A binder for this site on a TlpA family protein disulfide reductase, from a Rhodothermales bacterium, faces a mixed chemical problem. The surface is largely helical and sets greasy side chains among hydroxyls and charges of both signs, so covering the nonpolar parts risks burying polar groups without partners.

The target sequence is: MYLLRSLLLALVLIPPADRVPDFSLPDLDGRETRLSSVMGESLTLIDFWATWCGPCVKSIPSLVAISDSLSDQGVRVVGVNVDSPRNLSKVAPYARSLGVDYPILLDTNSEVMADLNVQAMPTLLVIDAKRNIVYVHEGFRPGDEDVVRREIEELLKDH

The starting binder, a nanobody, is: EVQLVESGGGLVQPGGSLRLSCAASGVTSSDDVMGWFRQAPGKGREFVATHVFYGGSGRTNYADSVKGRFTISRDNAGNSVYLQMNSLRAEDTAVYYCLFLDLLLLGGGVVTDYWGQGTQVTVSS

The predicted pose of the binder on its target:
Amino acid sequence: MYLLRSLLLALVLIPPADRVPDFSLPDLDGRETRLSSVMGESLTLIDFWATWCGPCVKSIPSLVAISDSLSDQGVRVVGVNVDSPRNLSKVAPYARSLGVDYPILLDTNSEVMADLNVQAMPTLLVIDAKRNIVYVHEGFRPGDEDVVRREIEELLKDH
Amino acid sequence: EVQLVESGGGLVQPGGSLRLSCAASGVTSSDDVMGWFRQAPGKGREFVATHVFYGGSGRTNYADSVKGRFTISRDNAGNSVYLQMNSLRAEDTAVYYCLFLDLLLLGGGVVTDYWGQGTQVTVSS
Repeated sequence: MYLLRSLLLALVLIPPADRVPDFSLPDLDGRETRLSSVMGESLTLIDFWATWCGPCVKSIPSLVAISDSLSDQGVRVVGVNVDSPRNLSKVAPYARSLGVDYPILLDTNSEVMADLNVQAMPTLLVIDAKRNIVYVHEGFRPGDEDVVRREIEELLKDH
Repeated sequence: EVQLVESGGGLVQPGGSLRLSCAASGVTSSDDVMGWFRQAPGKGREFVATHVFYGGSGRTNYADSVKGRFTISRDNAGNSVYLQMNSLRAEDTAVYYCLFLDLLLLGGGVVTDYWGQGTQVTVSS
């Protein structure tokens, strides 16, 4: 009992190293965009997604709702799309169809995704104003809409 | 297997109104996107309006160029979507296409977009 708790505590105490670097990716218009130019004053939600990924597409309406309701509290959403060039023409129509009103950045060769060790789709990385990772949500399951929203609201209270 | 049939296009004077309809068949999903894109001669297909139904509620989205003039709506059975177009202008002239996206992820998590054949709207004095 106590040995197992100690092992779990040791794994939790390994600090997540890291900040997300201020990477630069093209937006949907081909304009090179730095992460710092689209970040929120309090929190930034970075959504890794692809048009072929059903759970990714299904999660986007909840991210739009978060963007709409929490933007006044310094929360911004940024989509990082990882479609290959074959599917690139679908990205803008899908985003607009789902009501996306936040920036979409194109990681067409998945370099940013790989550099950040993002291995699940979708993955939501939540960073603070200094780009420290403060929350990670992998996948998307029924009820996750409420889980993610509550976590973001709790993180806002810690500032 | 999903099929979309648009109707309601036609010729109208500037300032006039039209109502487009799109009937979907082969739909089994309750979480979806239905809506409208348009394509003017020599231009790419551009977003007009969508209705996103997800988690028991609906949201509507509009292109800036049509806000306040166009209204998207859906019947209670959920298989038809409508676009009420008021205060029409020459720049609204285009082929209007119906879109359907199934958010319940038919085929093991792959998203498939479905398009109708289009209906012509011409605004001309």

Residues are numbered sequentially along each chain, not by an antibody scheme. All structures and binding effects here are computed predictions, not laboratory measurements. Each mutant is built on and compared with the working design, the best binder so far. Mutations are always in the binder.

Q: G107 in CDR3 has no steady contact with the target. Is the G107I mutant predicted to bind less well than the working design?

A: Yes, less well. Isoleucine finds no steady partner either, so contacts do not explain the loss. The loop may miss glycine's flexibility.

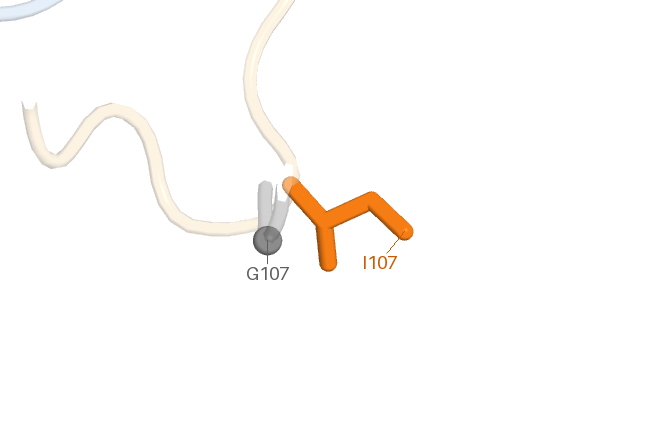
G107I, with the old binder laid onto the new pose and no target residue near enough to draw; close-ups show old side chains gray, new ones orange and target residues blue. These views use one predicted model apiece and draw its polar contacts as dashes; the text follows the consensus of the predictions, so the two can differ.

Q: V52 in CDR2 rests against the target's P61 and L98, while L103 in CDR3 grazes its V57, K58 and L98. Which way does predicted binding move with V52I plus L103N?

A: Sharply downward, and the complex cannot be placed reliably. Crowding at 52 or added polarity at 103 could be responsible, but the pair does not separate them.

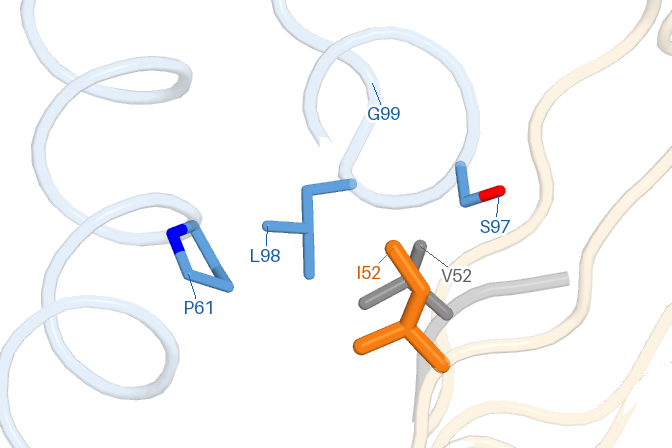
V52I with target P61, S97, L98 and G99.

Q: V110 in CDR3 only brushes the target's W52. Would V110E likely compromise the binder's hold?

A: Unlikely; the predicted hold stays about the same. Glutamate also just brushes W52, suggesting an exposed position that tolerates charge. The working design keeps valine.

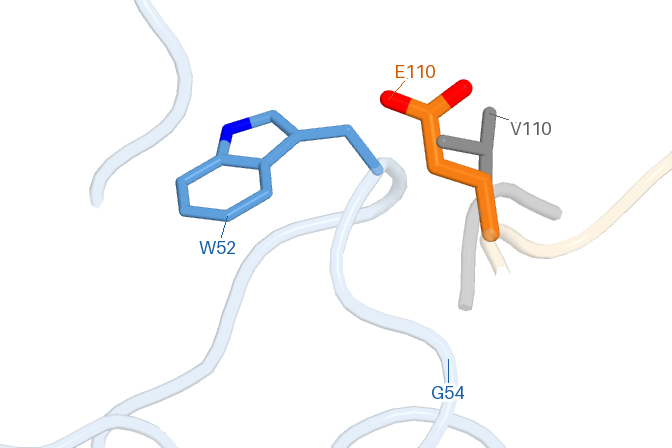
V110E with target W52 and G54.

Q: T50 in CDR2 touches the target's S97 and hydrogen-bonds to its backbone. L105 in CDR3 lies against the target's G54 and P55. Is the mutant with T50P and L105V a stronger predicted binder?

A: No, far weaker, with no dependable pose. Proline lacks threonine's hydroxyl and may distort the strand, while valine has less reach than leucine. Either could matter.

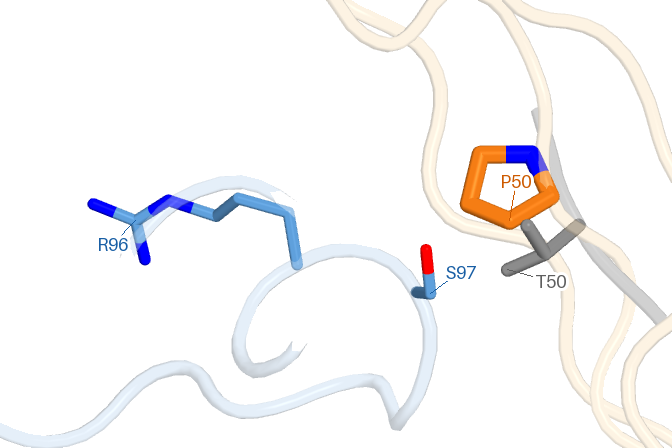
T50P with target R96 and S97.

Q: L101 in CDR3 makes only slight contact with the target's Y94 and S97. Evaluate the effect of L101R on predicted affinity.

A: It increases, and L101R enters the working design. Arginine lies against Y94 and hydrogen-bonds to S97, probably because it combines a long nonpolar stem with a polar tip. Framework residues F37 and F47 gain contact with the same helix, although binder V33 loses the target's S97 and binder Y54 loses its E145.

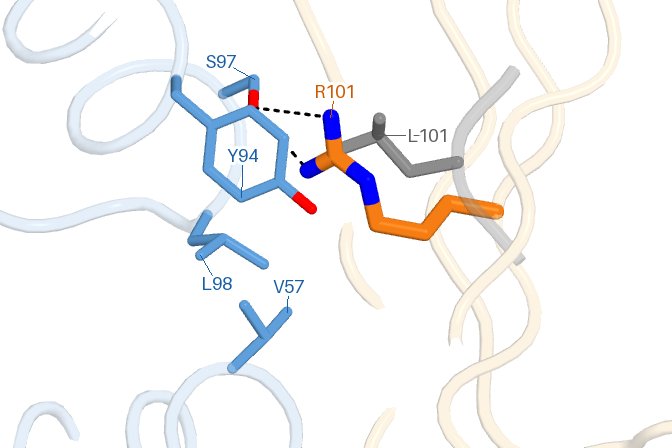
L101R with target V57, Y94, S97 and L98.

Q: L104 in CDR3 hydrogen-bonds through its backbone to the target's K58. Is the L104D mutant predicted to bind less well?

A: No, it binds better in the model, and L104D is kept. The backbone bond persists and no new contact accounts for the gain. A negative charge near the lysine plausibly suits this spot better than leucine.

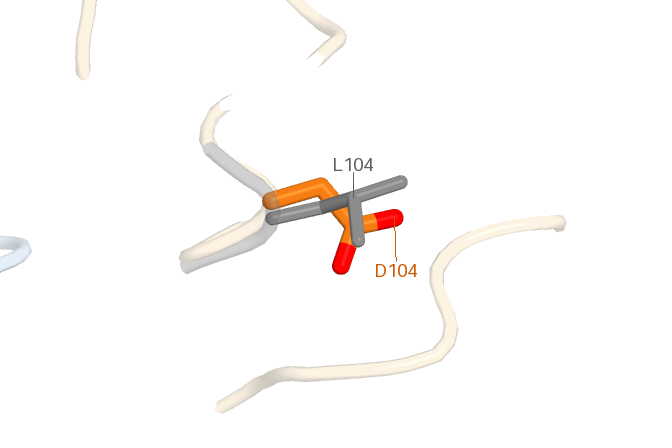
L104D, with no target residue near enough to draw.

Q: In CDR3, G107 now grazes the target's K58, and V111 sits against its G54, V57 and K58. Which way does predicted binding move with G107I plus V111I?

A: Upward, and both are carried forward. I111 covers G54 and V57, while I107 has no steady contact. Binder D104 trades its backbone bond for a salt bridge to K58, and L106 settles on the target's G54 and P55 as L105 leaves its K58 and F140. The loop seems to resettle. G107I hurt on its own earlier, which hints at V111I, but the background has changed and neither can take sole credit.

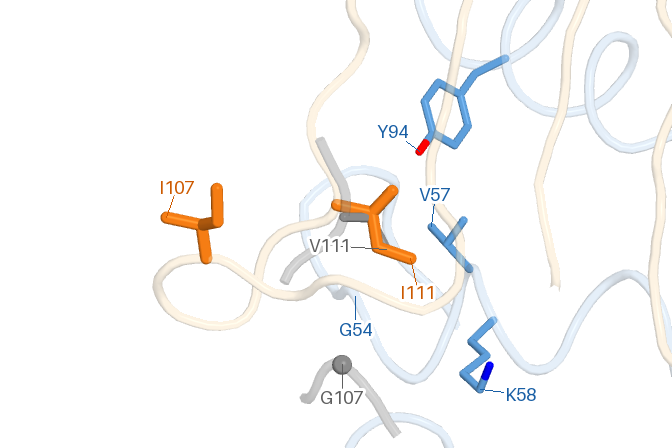
V111I and G107I with target G54, V57, K58 and Y94.

Q: Binder R101 contacts the target's Y94 and hydrogen-bonds to its S97, and L103 makes a backbone hydrogen bond to its K58. Would R101Y with L103F likely compromise the hold?

A: Yes, the predicted hold weakens greatly. Y101 still bonds to S97 and touches the target's L98, and F103 lies against its V57, K58 and L98. However, binder R59 loses its bond to the target's G99 backbone, and Y54 and L106 shed contacts. The two rings may shift the binder out of position.

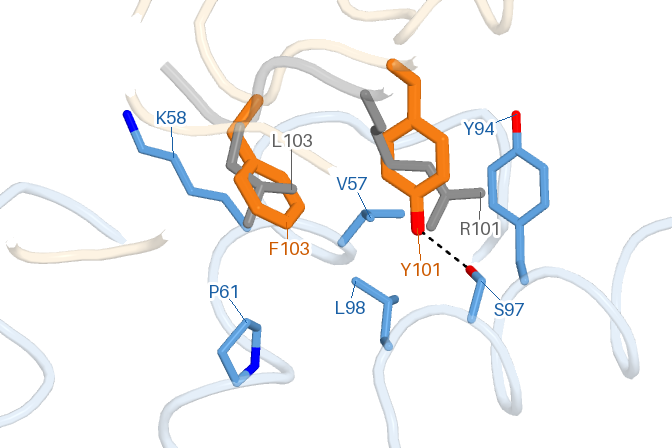
L103F and R101Y with target V57, K58, P61, Y94, S97 and L98.

Q: Binder L103 bonds to the target's K58 through its backbone. Is the L103D mutant a stronger predicted binder?

A: No, far weaker. Aspartate keeps the bond and leans on K58 without forming a salt bridge, while binder F37, V52 and Y54 lose the target's P93, P61 and S62, respectively. Unlike 104, this position probably faces nonpolar surface, where burying a charge is costly.

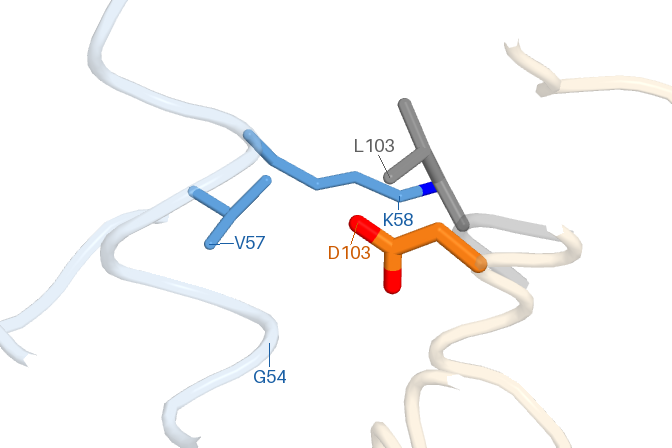
L103D with target G54, V57 and K58, the old binder laid onto the new pose.

Q: D113 in CDR3, initially hydrogen-bonded to the target's Y94, now only skims it. Evaluate the effect of D113V on predicted affinity.

A: It falls steeply, and no reliable pose emerges. So slight a contact does not explain this. The aspartate may instead support the shape of CDR3.

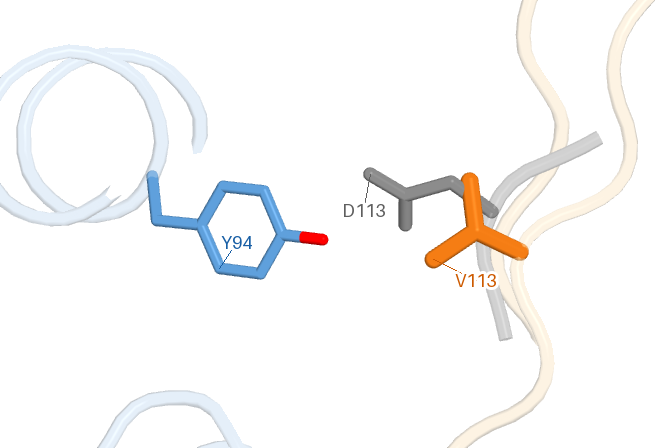
D113V with target Y94.

Q: R59 in CDR2 forms salt bridges with the target's D68 and D101, hydrogen-bonds to its G99 backbone and touches its V64. Is the R59L mutant predicted to bind less well?

A: Yes, less well. Leucine retains only a glancing contact with V64. This acidic patch apparently calls for a long, positively charged hydrogen-bond donor.

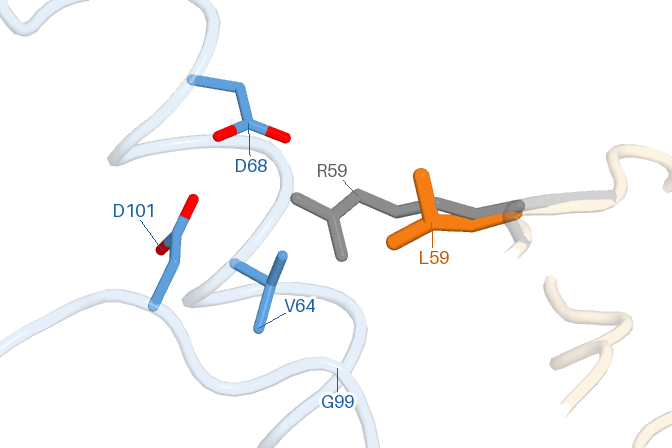
R59L with target V64, D68, G99 and D101.

Q: Y54 in CDR2 rests on the target's P61 and S62. Which way does predicted binding move with Y54W?

A: Nowhere; it stays roughly flat, and tyrosine remains. Tryptophan keeps both contacts and reaches the target's E145, but binder V52 loses P61. The gain and loss may cancel.

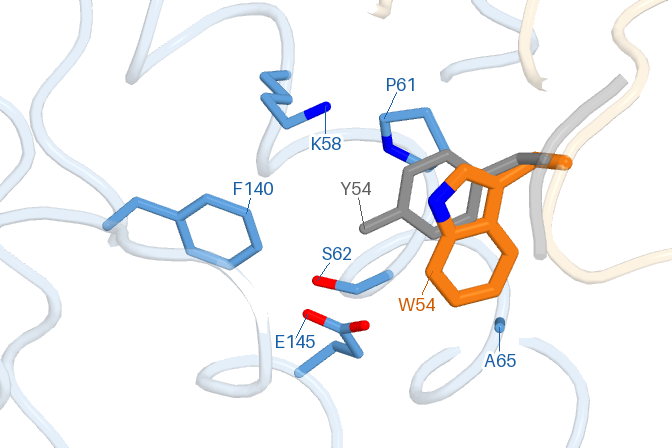
Y54W with target K58, P61, S62 and E145.

Q: Binder R101 engages the target's Y94 and S97. Would R101G likely compromise the hold?

A: Yes, severely in the prediction, which yields no trustworthy pose. Glycine removes the side chain that made both contacts and may also loosen the loop.

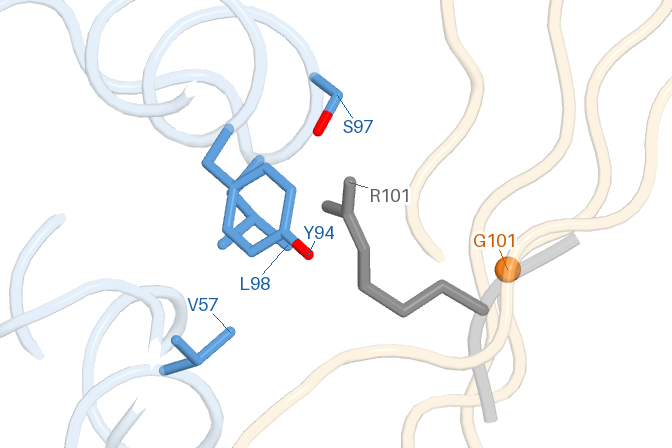
R101G with target V57, Y94, S97 and L98.

Q: Binder R101 pairs contact on the target's Y94 with a hydrogen bond to its S97. Is the R101M mutant a stronger predicted binder?

A: No, weaker. Methionine keeps the Y94 contact but not the bond. Binder D113 gains a hydrogen bond to Y94, while R59 loses its links to the target's G99 and D101. A flexible nonpolar chain seems to do only part of arginine's job.

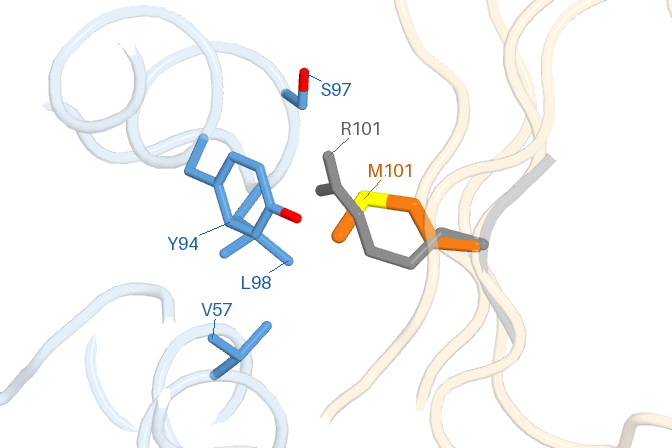
R101M with target V57, Y94, S97 and L98.

Q: In CDR3, the backbones of L103 and G109 hydrogen-bond to the target's K58 and G54, respectively. Evaluate the effect of L103D with G109F on predicted affinity.

A: It drops greatly. Both bonds survive and F109 touches the target's P55, but binder V52, Y54 and R59 lose its P61, S62 and V64, respectively. L103D alone also fares far worse, so it could explain the loss, and G109F does not rescue it.

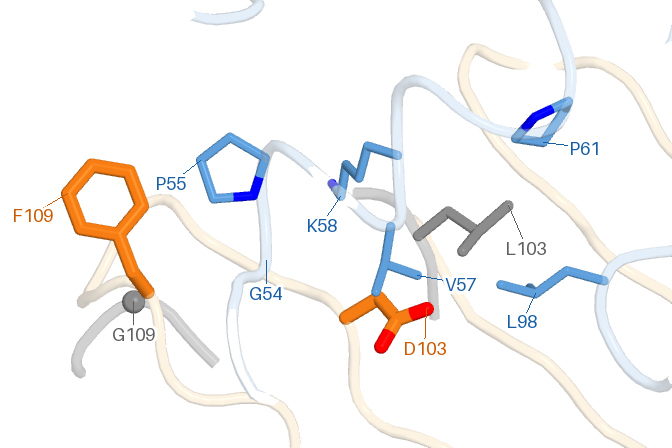
G109F and L103D with target G54, P55, V57, K58, P61 and L98.

Q: Binder R101 lies on the target's Y94 and bonds to its S97. Is the mutant with R101Y alone predicted to bind less well?

A: Yes, far less well. Tyrosine touches Y94 but misses the S97 bond. Binder Y54 regains a hydrogen bond to the target's E145, while R59 loses its V64, G99 and D101. A rigid ring probably fits poorly here, which could also explain the earlier loss alongside L103F.

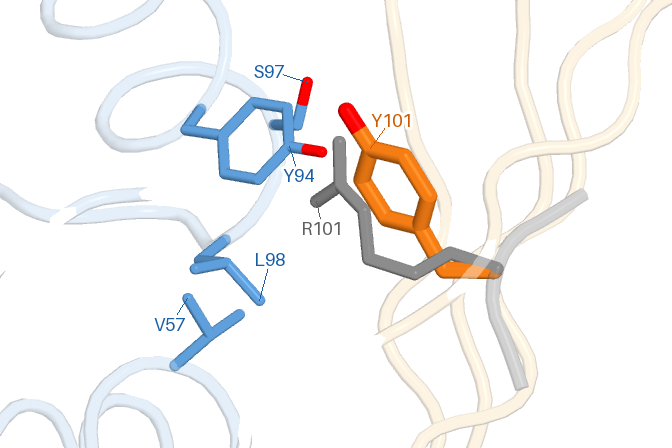
R101Y with target V57, Y94, S97 and L98.

The best design overall carries L101R, L104D, G107I and V111I. It is predicted to bind far better than the start, with a confidently modelled interface.

Its sequence is: EVQLVESGGGLVQPGGSLRLSCAASGVTSSDDVMGWFRQAPGKGREFVATHVFYGGSGRTNYADSVKGRFTISRDNAGNSVYLQMNSLRAEDTAVYYCLFRDLDLLIGGVITDYWGQGTQVTVSS

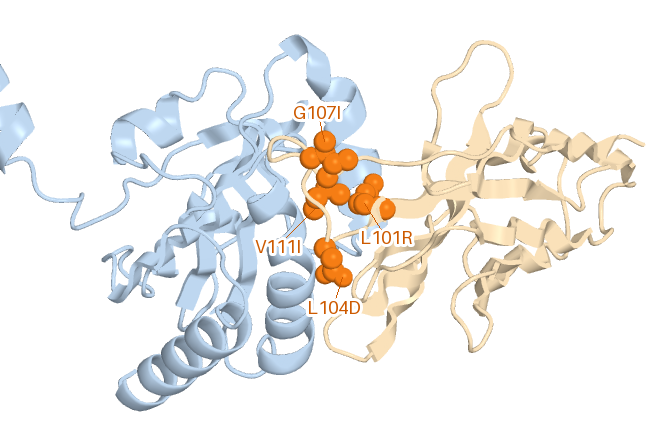
The final complex, with the target pale blue, the binder pale orange and the changed side chains as orange spheres.

The predictions favor a binder that meets each patch with matching chemistry. Arginine at binder position 101 serves the target's Y94 and S97 better than leucine, methionine, tyrosine or glycine. Another arginine at 59 spans the target's D68 and D101, and aspartate at 104, joined by D31, pairs with its K58.

Around these, the modelled interface rests on binder F37, F47 and T50 along the target's P93 to S97, V52 and an aromatic residue at 54 over its P61, and nonpolar L106 and I111 over its G54, P55 and V57. Position 110 tolerates glutamate. The predictions argue against aspartate at 103, leucine at 59 and valine at 113, and against the pairs V52I with L103N and T50P with L105V.